The target is the DUF2199 domain-containing protein.

Target sequence: MDGQGRAMWKCGICAQEHDGLATVFGAEAPDPWLQAPPAAREGGELNADMCVLNIEGEWHYFLRGHIEIPVTDAPGDVFAWSAWVSLSEDNMQQIAHHWENPARAFLAPMFGWLCNELPYETSTMSIPALVHNREPGLVPAIQLDPSVDHPLVKEQRTGIALHRLAEINQVVLG

Starting minibinder: MSSFLEYLYVETEEQARGESTEPGRDVGRTTKTSVEQDLAVLLKKYAGASPEEQLEALRRFFRFAYDIDLDDYL

A model of the two together, with the target as the first chain:
């Protein structure tokens, strides 16, 4: 990495060098938080990793993790969407209880729903996911339900080429 | 069209490590299990769907989330 969170590599599809490609794009909050009225935000909480929000009298809990996508023509390299998944209250309690405990990596995967619109042709909201907790120093890994017919799910299942990563960089960064 | 693109950013190494202070807000208490809570949300999402669509959503949920073939119990 060049010290700014970007990788330099040569594209295997177009034979051009893709200077400074970012490998992780993130959303600062789940879409429900971004769309919530100010009063709901004042009653809730958002930090870099967790979000708690009351929506219509019901408490909702969100956790940030990485939807990891292999880069097929750069073995060992991974692209990730850093995104938010809604979780049950019980599961969020377990995460909070184990926040600094390496044993959190052995918690069973936690079911949830993707809560960010990512730049795909069809909505990414509410795609079912399993959150796999990892030891402190790594955000959870997000596994999307492979049975869902969606371009994002297909990309996670098959990986993406460097050229596609360059396209994502162009879309997000312009 | 471009509103979701305005909220995406290059993640820093610090953010990728996930080392925020635990939230100061009490996470609520519940007597329901995770499966009960997940199932309630699923059923709400599919409330307007046909019975066949609802059954398929249940099959996918149990297979994906719990590795259970629902047809073994029908």
């Amino acid at each position: 990495m060049d010290g700014q969170g970007r990788a330099m590599w040569k594209c295997g599809i177009c034979a051009q060098e893709h200077d400074g490609l970012a490998t992780v794009f993130g959303a600062e909050a789940p879409d429900p938080w971004l769309q919530a009225p100010p009063a709901a935000r004042e009653g809730g909480e958002l930090n870099a990793d967790m979000c708690v929000l009351n929506i219509e009298g019901e408490w909702h809990y969100f956790l940030r993790g990485h939807i990891e996508i292999p880069v097929t023509d750069a073995p060992g390299d991974v692209f990730a969407w850093s995104a938010w998944v809604s979780l049950s209250e019980d599961n969020m309690q377990q995460i909070a209880h184990h926040w600094e405990n390496p044993a959190r990596a052995f918690l069973a995967p936690m079911f949830g729903w993707l809560c960010n619109e990512l730049p795909y042709e069809t909505s990414t909201m509410s795609i079912p996911a399993l959150v796999h907790n990892r030891e402190p120093g790594l955000v959870p890994a997000i596994q999307l339900d492979p049975s869902v017919d969606h371009p994002l799910v297909k990309e996670q299942r098959t990986g993406i080429a460097l050229h596609r990563l360059a396209e994502i960089n162009q879309v997000v960064l312009g | 069209m471009s509103s979701f693109l305005e909220y995406l950013y290059v993640e820093t190494e610090e953010q990728a490590r996930g080392e925020s202070t635990e939230p100061g807000r009490d996470v609520g208490r519940t007597t329901k299990t995770s499966v009960e809570q997940d199932l309630a949300v699923l059923l709400k999402k599919y409330a307007g769907a046909s019975p066949e669509e609802q059954l398929e959503a249940l099959r996918r949920f149990f297979r994906f989330a719990y590795d259970i073939d629902l047809d073994d119990y029908l």

Nothing here was measured at the bench: all structures and effects on binding came from a model's predictions.

The first candidate, R17K+E22Q, was predicted to leave binding about the same. In the binder's second helix, R17 lay against target G137 and formed a backbone-to-backbone hydrogen bond with L138, and lysine, another long, positively charged residue, preserved both. Binder E22, in the following loop, had no lasting contact with the target, whereas Q22 hydrogen-bonded to the backbone of target A96 and rested against W99. These added contacts brought no net benefit to the pair, and the starting design remained the incumbent.

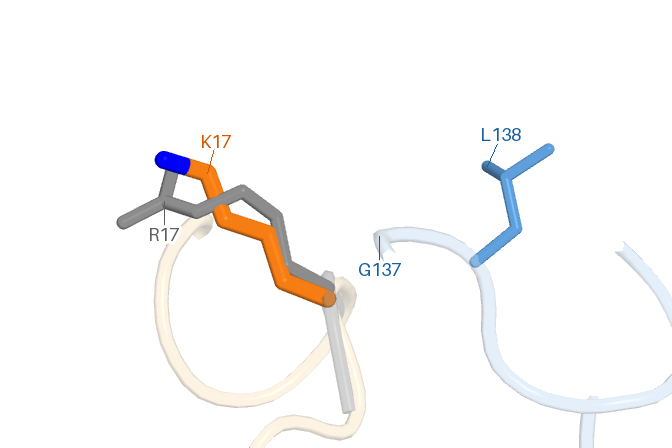
The R17K swap beside target G137 and L138, with the old side chain in gray, the new one in orange and the target's residues in blue. In every panel, a dashed line is a polar contact in that particular model; the description keeps to bonds found in a majority of the models.

F4W+F61M also made no appreciable difference to predicted binding. F4, in the binder's first helix, lay across target E117, L118 and P119; the larger tryptophan kept E117 and P119 but lost L118. In the fourth helix, methionine took over the contact that binder F61 had made with target F111. Both positions seemed to tolerate a different large hydrophobic side chain, but neither swap was kept.

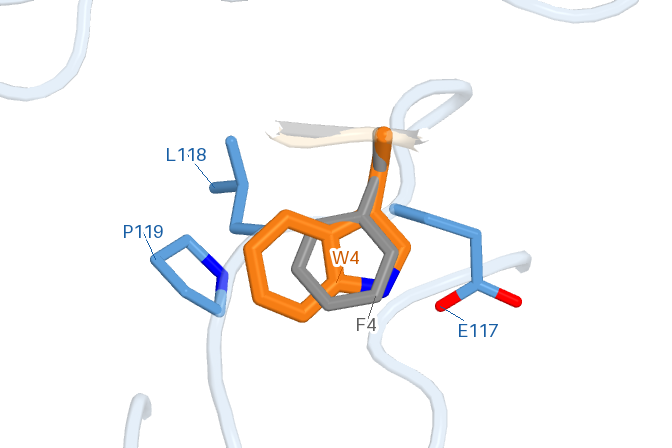
The F4W swap with target E117, L118 and P119.

S34Q was predicted to impair binding. The short serine in the binder's third helix had only grazed target S88, D90 and N91, while glutamine reached far enough to hydrogen-bond with target N91 and Q94. About a turn along the helix, however, binder Q37 lost its contact with target S88 and its hydrogen bond to the backbone of E89. In this setting the new bonds may have come at the expense of how the rest of the helix sat. The incumbent was unchanged.

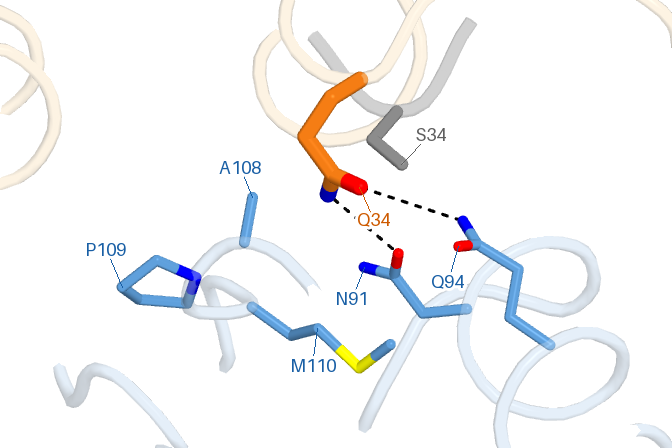
The S34Q swap with target N91, Q94, A108, P109 and M110, the old binder overlaid on the new pose.

With L42K+K45Q, binding was predicted to be severely impaired, and the model could no longer place the binder reliably. In the incumbent, both of these third-helix residues lay against target W113, and K45 also hydrogen-bonded to target S126. Leucine and the long hydrocarbon stem of lysine are well suited to covering a tryptophan ring. Putting a charge at position 42 and a shorter polar residue at 45 plausibly spoiled that cover, although the damage could not be divided between the swaps. The candidate was dropped.

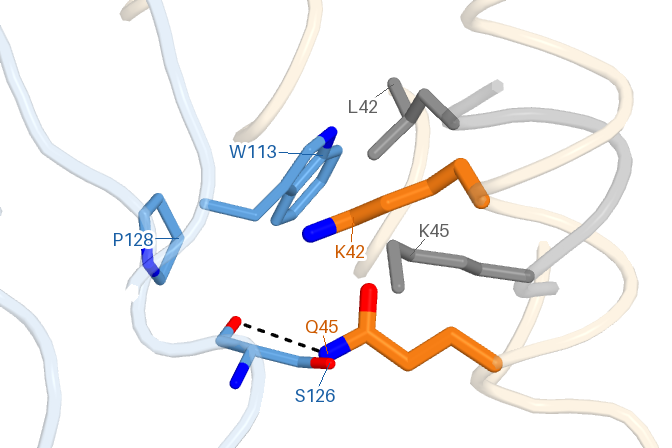
The L42K and K45Q swaps with target W113, S126 and P128.

R17I+R29Y was predicted to impair binding and was likewise set aside. Binder I17 still touched target G137, but the backbone hydrogen bond with L138 was gone. Isoleucine branches close to the main chain and may have disturbed a geometry that arginine and lysine both allowed. At binder loop position 29, tyrosine made only the same faint contact with target E89 and Q93 as arginine had. Nearby, binder V27 lost target M92 and binder T30 lost target D90, so either region could have contributed.

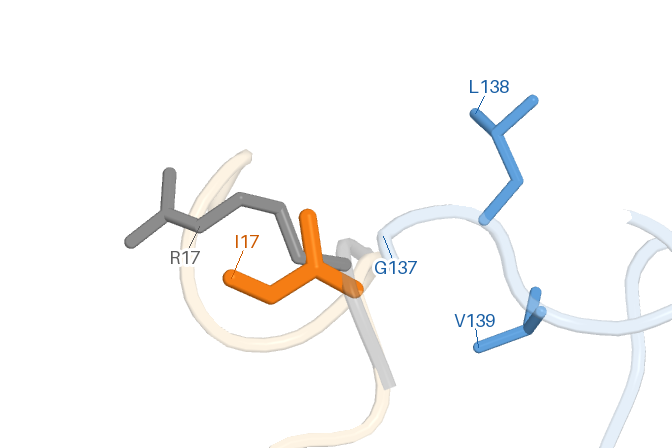
The R17I swap with target G137, L138 and V139.

For A16S+A65Q, the prediction was a large impairment of binding, with no dependable placement of the binder. A16, in the binder's second helix, had formed a backbone-to-backbone hydrogen bond with target V139, and A65, in the fourth, had sat against target F111. Serine is less favorable to a helix than alanine, and glutamine needs much more room and brings a polar group to an aromatic neighbor. Either could have been responsible, and both alanines stayed.

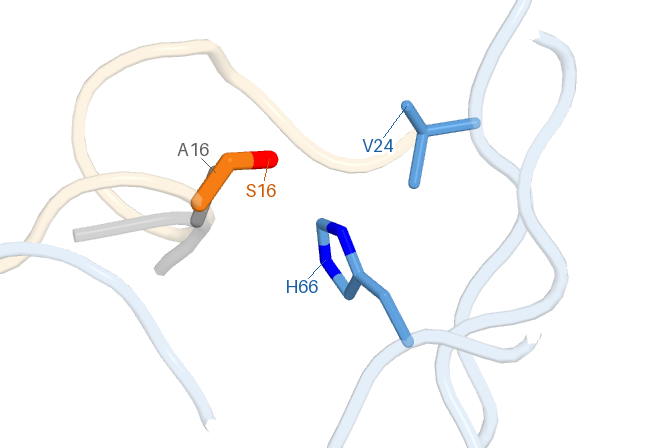
The A16S swap with target V24 and H66.

R17Y+G28L was predicted to impair binding heavily, again leaving the binder's position uncertain. In the incumbent, R17 had contacted target G137 and L138, and the backbone of binder G28 had hydrogen-bonded to target E89 and Q93. Glycine lets a loop bend in ways other residues resist and approach a surface closely, so leucine may have been too stiff or too bulky there. This pair alone could not separate that effect from the tyrosine's, and it was not carried forward.

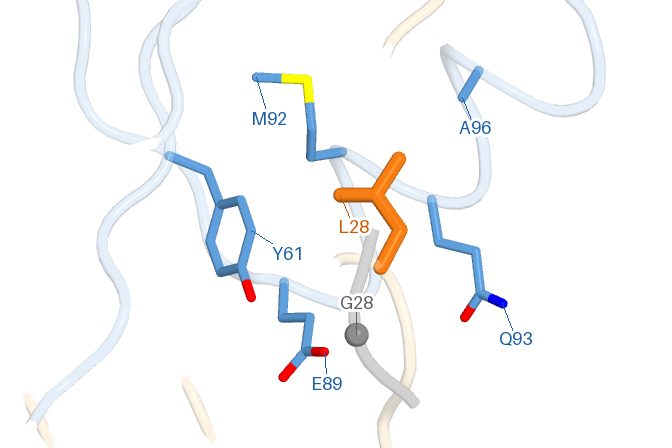
The G28L swap with target Y61, E89, M92, Q93 and A96.

A large impairment of binding was also predicted for E11D+P23R. Binder E11, in the loop after the first helix, had paired its backbone with target V24 and lain against that residue, while its carboxylate formed a salt bridge with target R64 and hydrogen bonds with H66 and S82. Aspartate has the same charge but is one carbon shorter, and it retained only a glancing contact with V24. Binder P23 had brushed target E45, N47 and M50, whereas R23 found no stable partner, and binder R17 also lost target G137. The vanished E11 network suggested that reach matters as much as charge, though removing the proline may have added to the harm. The incumbent stood.

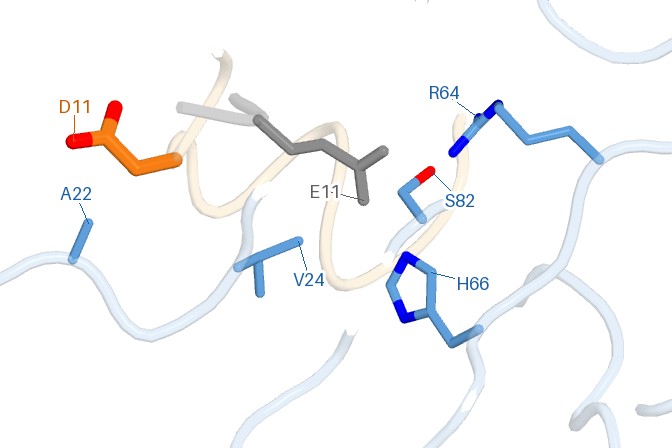
The E11D swap with target A22, V24, R64, H66 and S82.

On its own, R17Y was predicted to impair binding and was not kept. The binder's tyrosine lay against target L138, but the backbone hydrogen bond to that residue and the contact with G137 were lost. Both the isoleucine and tyrosine candidates had thus given up a bond that arginine and lysine maintained, suggesting a preference for a long, flexible, basic side chain. The setback was smaller than with R17Y+G28L, which implied that G28L had done harm of its own in that pair.

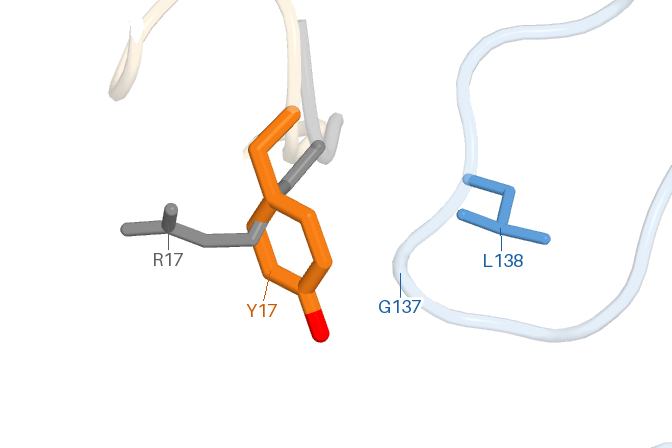
The R17Y swap with target G137 and L138.

The single swap F64L was predicted to impair binding sharply. From the binder's fourth helix, F64 filled a pocket lined by target F111, P128, A129, L130, Q143, L144, D145 and P146. Leucine reached only F111, L130 and D145, so hydrophobic character apparently could not replace the length and flat face of the ring. Distant contacts shifted too: binder F4, T30 and Q37 lost target L118, D90 and S88, respectively. Binder P23 gained target A96 and binder R29 gained target W59, but binder D26 came close to the like-charged target E45. Phenylalanine was retained.

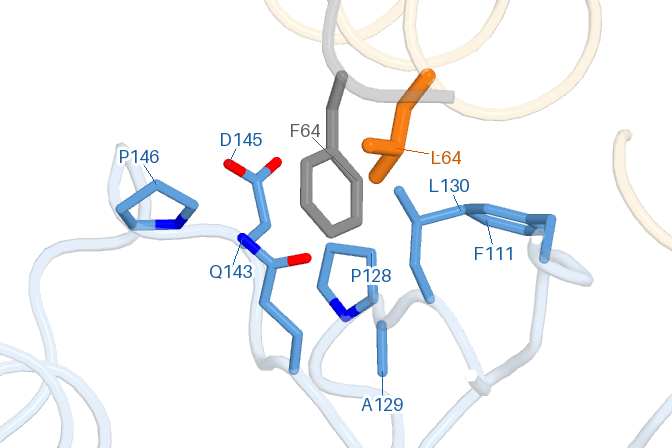
The F64L swap with target F111, P128, A129, L130, Q143, D145 and P146.

V41H was predicted to improve binding and became the incumbent. Valine, in the binder's third helix, had touched only target W113. Histidine kept that contact, extended across target S86, L87 and S88, and hydrogen-bonded to both the side chain and the backbone of S86. A ring with polar nitrogens plausibly suited this boundary between an aromatic residue and a serine-rich stretch. Binder D38 also gained hydrogen bonds to target N91 and the backbone of F111, and binder L42 reached F111. These gains apparently outweighed the loss of contacts between binder V27 and target M92, binder Q37 and the target E89 backbone, and binder A65 and target F111.

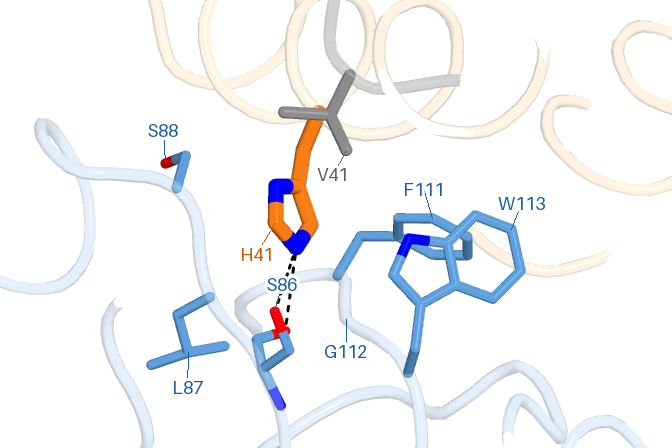
The V41H swap with target S86, L87, S88, F111, G112 and W113, the old binder overlaid on the new pose.

Added to the H41 design, S34Q+F61Y was predicted to improve binding further, and both swaps were carried forward. Binder S34 had only skimmed target A108, while Q34 settled against it and hydrogen-bonded to target N91. Binder Y61 kept the aromatic contact with target F111. Elsewhere, the backbone of binder Q37 bonded to target S88, binder A65 reached target L130, and binder S20 lay against target D49, although the backbones of binder T21 and G24 lost their bonds to target N47 and E45. S34Q had been unfavorable alone in the starting design. H41 may have reseated the helix so that glutamine fitted, or Y61 may have supplied the gain; the candidates did not distinguish these explanations.

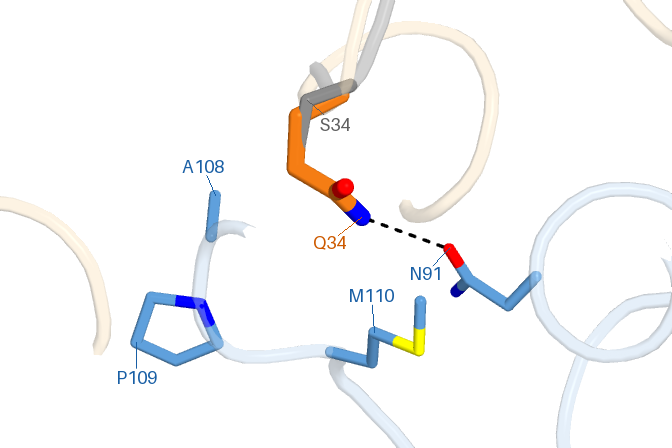
The S34Q swap with target N91, A108, P109 and M110.

K32M was predicted to impair binding. K32, in the loop leading into the binder's third helix, had lain against target D90 and formed a salt bridge with it. Methionine is similarly long but uncharged, and it made only slight contact with the aspartate. New hydrogen bonds from binder Q37 to the target N91 backbone and from binder R60 to target S147 did not compensate. The positive charge appeared to be what this site needed, and the incumbent kept its lysine.

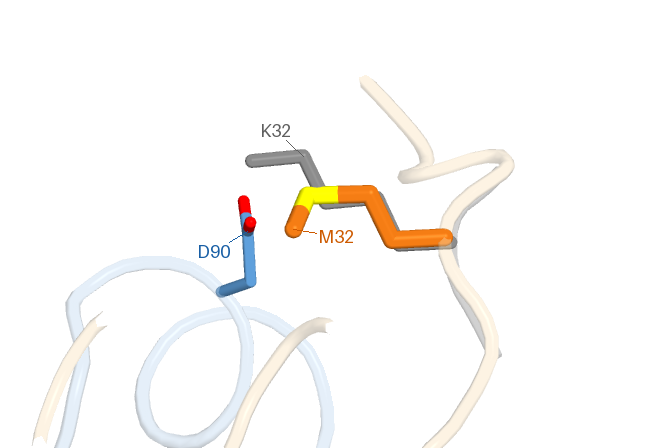
The K32M swap with target D90.

E22R+D26P was predicted to improve binding greatly, making it the new incumbent. In the binder's long central loop, E22 had by then been bonding to target N47 through its backbone. R22 instead hydrogen-bonded to the backbone of target A96 and lay along A96 and W99. Binder D26 had lacked a consistent partner, whereas P26 nestled among target Y61, E89, M92 and Q93. The loop also gained backbone bonds from binder E19 and T21 to target D49 and N47, and a contact between binder S20 and N47, while binder V27 stopped lying against target Q93.

Proline may have both stiffened the loop and supplied a compact nonpolar surface, and the pair removed negative charge near an acidic part of the target. Q22 had earlier reached A96 and W99 without a net gain, which hinted that those contacts were not the whole story, but neither swap was tested alone.

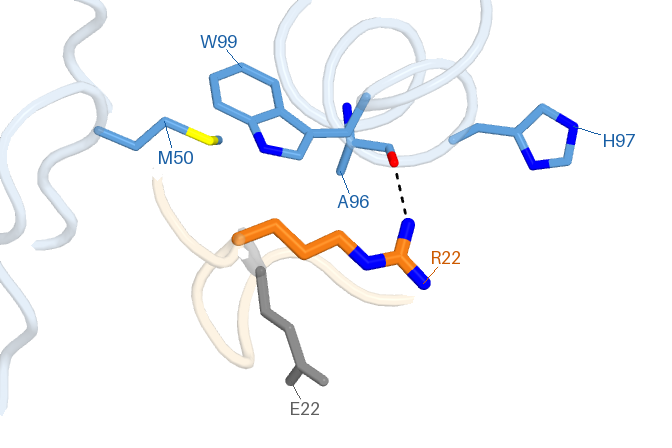
The E22R swap with target M50, A96, H97 and W99.

Binding was predicted to be strongly impaired by V27T+T30I, which was not adopted. Both binder loop residues had hydrogen-bonded to target Q93 through their backbones, and T30 had also lain against target D90 and bonded to it with its hydroxyl. T27 hardly reached Q93. I30, which has no hydroxyl, rested against Q93 and Q94 but made neither of the old hydrogen bonds. Binder S20 and T21 also lost their contacts with target N47, and binder E11 no longer lay against target H66. This suggested that the loop had shifted as a whole, though which swap drove the change was unresolved.

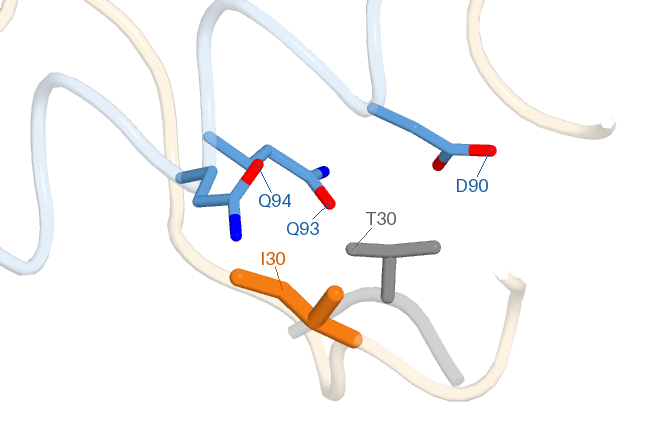
The T30I swap with target D90, Q93 and Q94.

The best design overall carried E22R+D26P+S34Q+V41H+F61Y. It was predicted to bind far better than the starting design, and its interface was modelled with confidence.

Final sequence: MSSFLEYLYVETEEQARGESTRPGRPVGRTTKTQVEQDLAHLLKKYAGASPEEQLEALRRYFRFAYDIDLDDYL

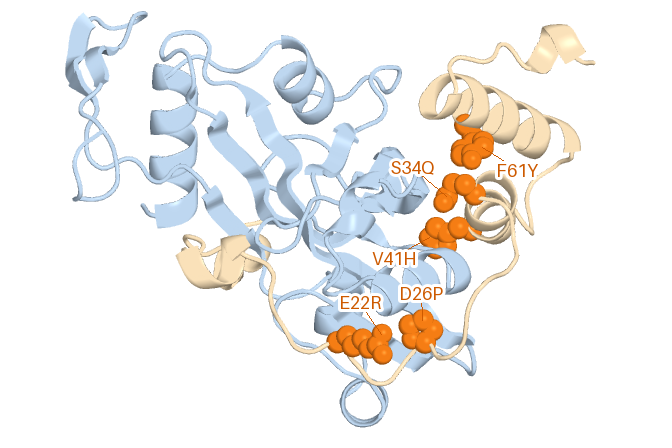
The whole final complex, with the target in pale blue, the binder in pale orange and the side chains that differ from the start as orange spheres.

For this target, the predictions favored a binder that combines aromatic anchors with polar groups of the right reach. Binder position 64 was best served by phenylalanine in the pocket around target F111, L130 and P146, and position 41 by histidine spanning target S86 and W113. The favored design covered W113 with L42 and K45, and kept alanines at 16 and 65. Positions 4 and 61 appeared more tolerant of different large hydrophobic residues. Among the charged positions, the predictions favored glutamate at 11 facing target R64, H66 and S82, lysine at 32 facing target D90, and arginine or lysine at 17, where the backbone pairs with target L138.

In the binder's central loop, they favored R22 together with P26, against target W99 and the patch around Y61 and M92, while keeping P23, V27, G28 and T30. Q34 was favorable only in the company of H41 and Y61. The changes to avoid, on these predictions, were shrinking F64, removing the charge at 32 and placing tyrosine at 17. Shortening E11, adding bulk at 28, replacing the hydroxyl at 30 and putting a charge at 42 also looked risky, although each was seen only alongside another swap.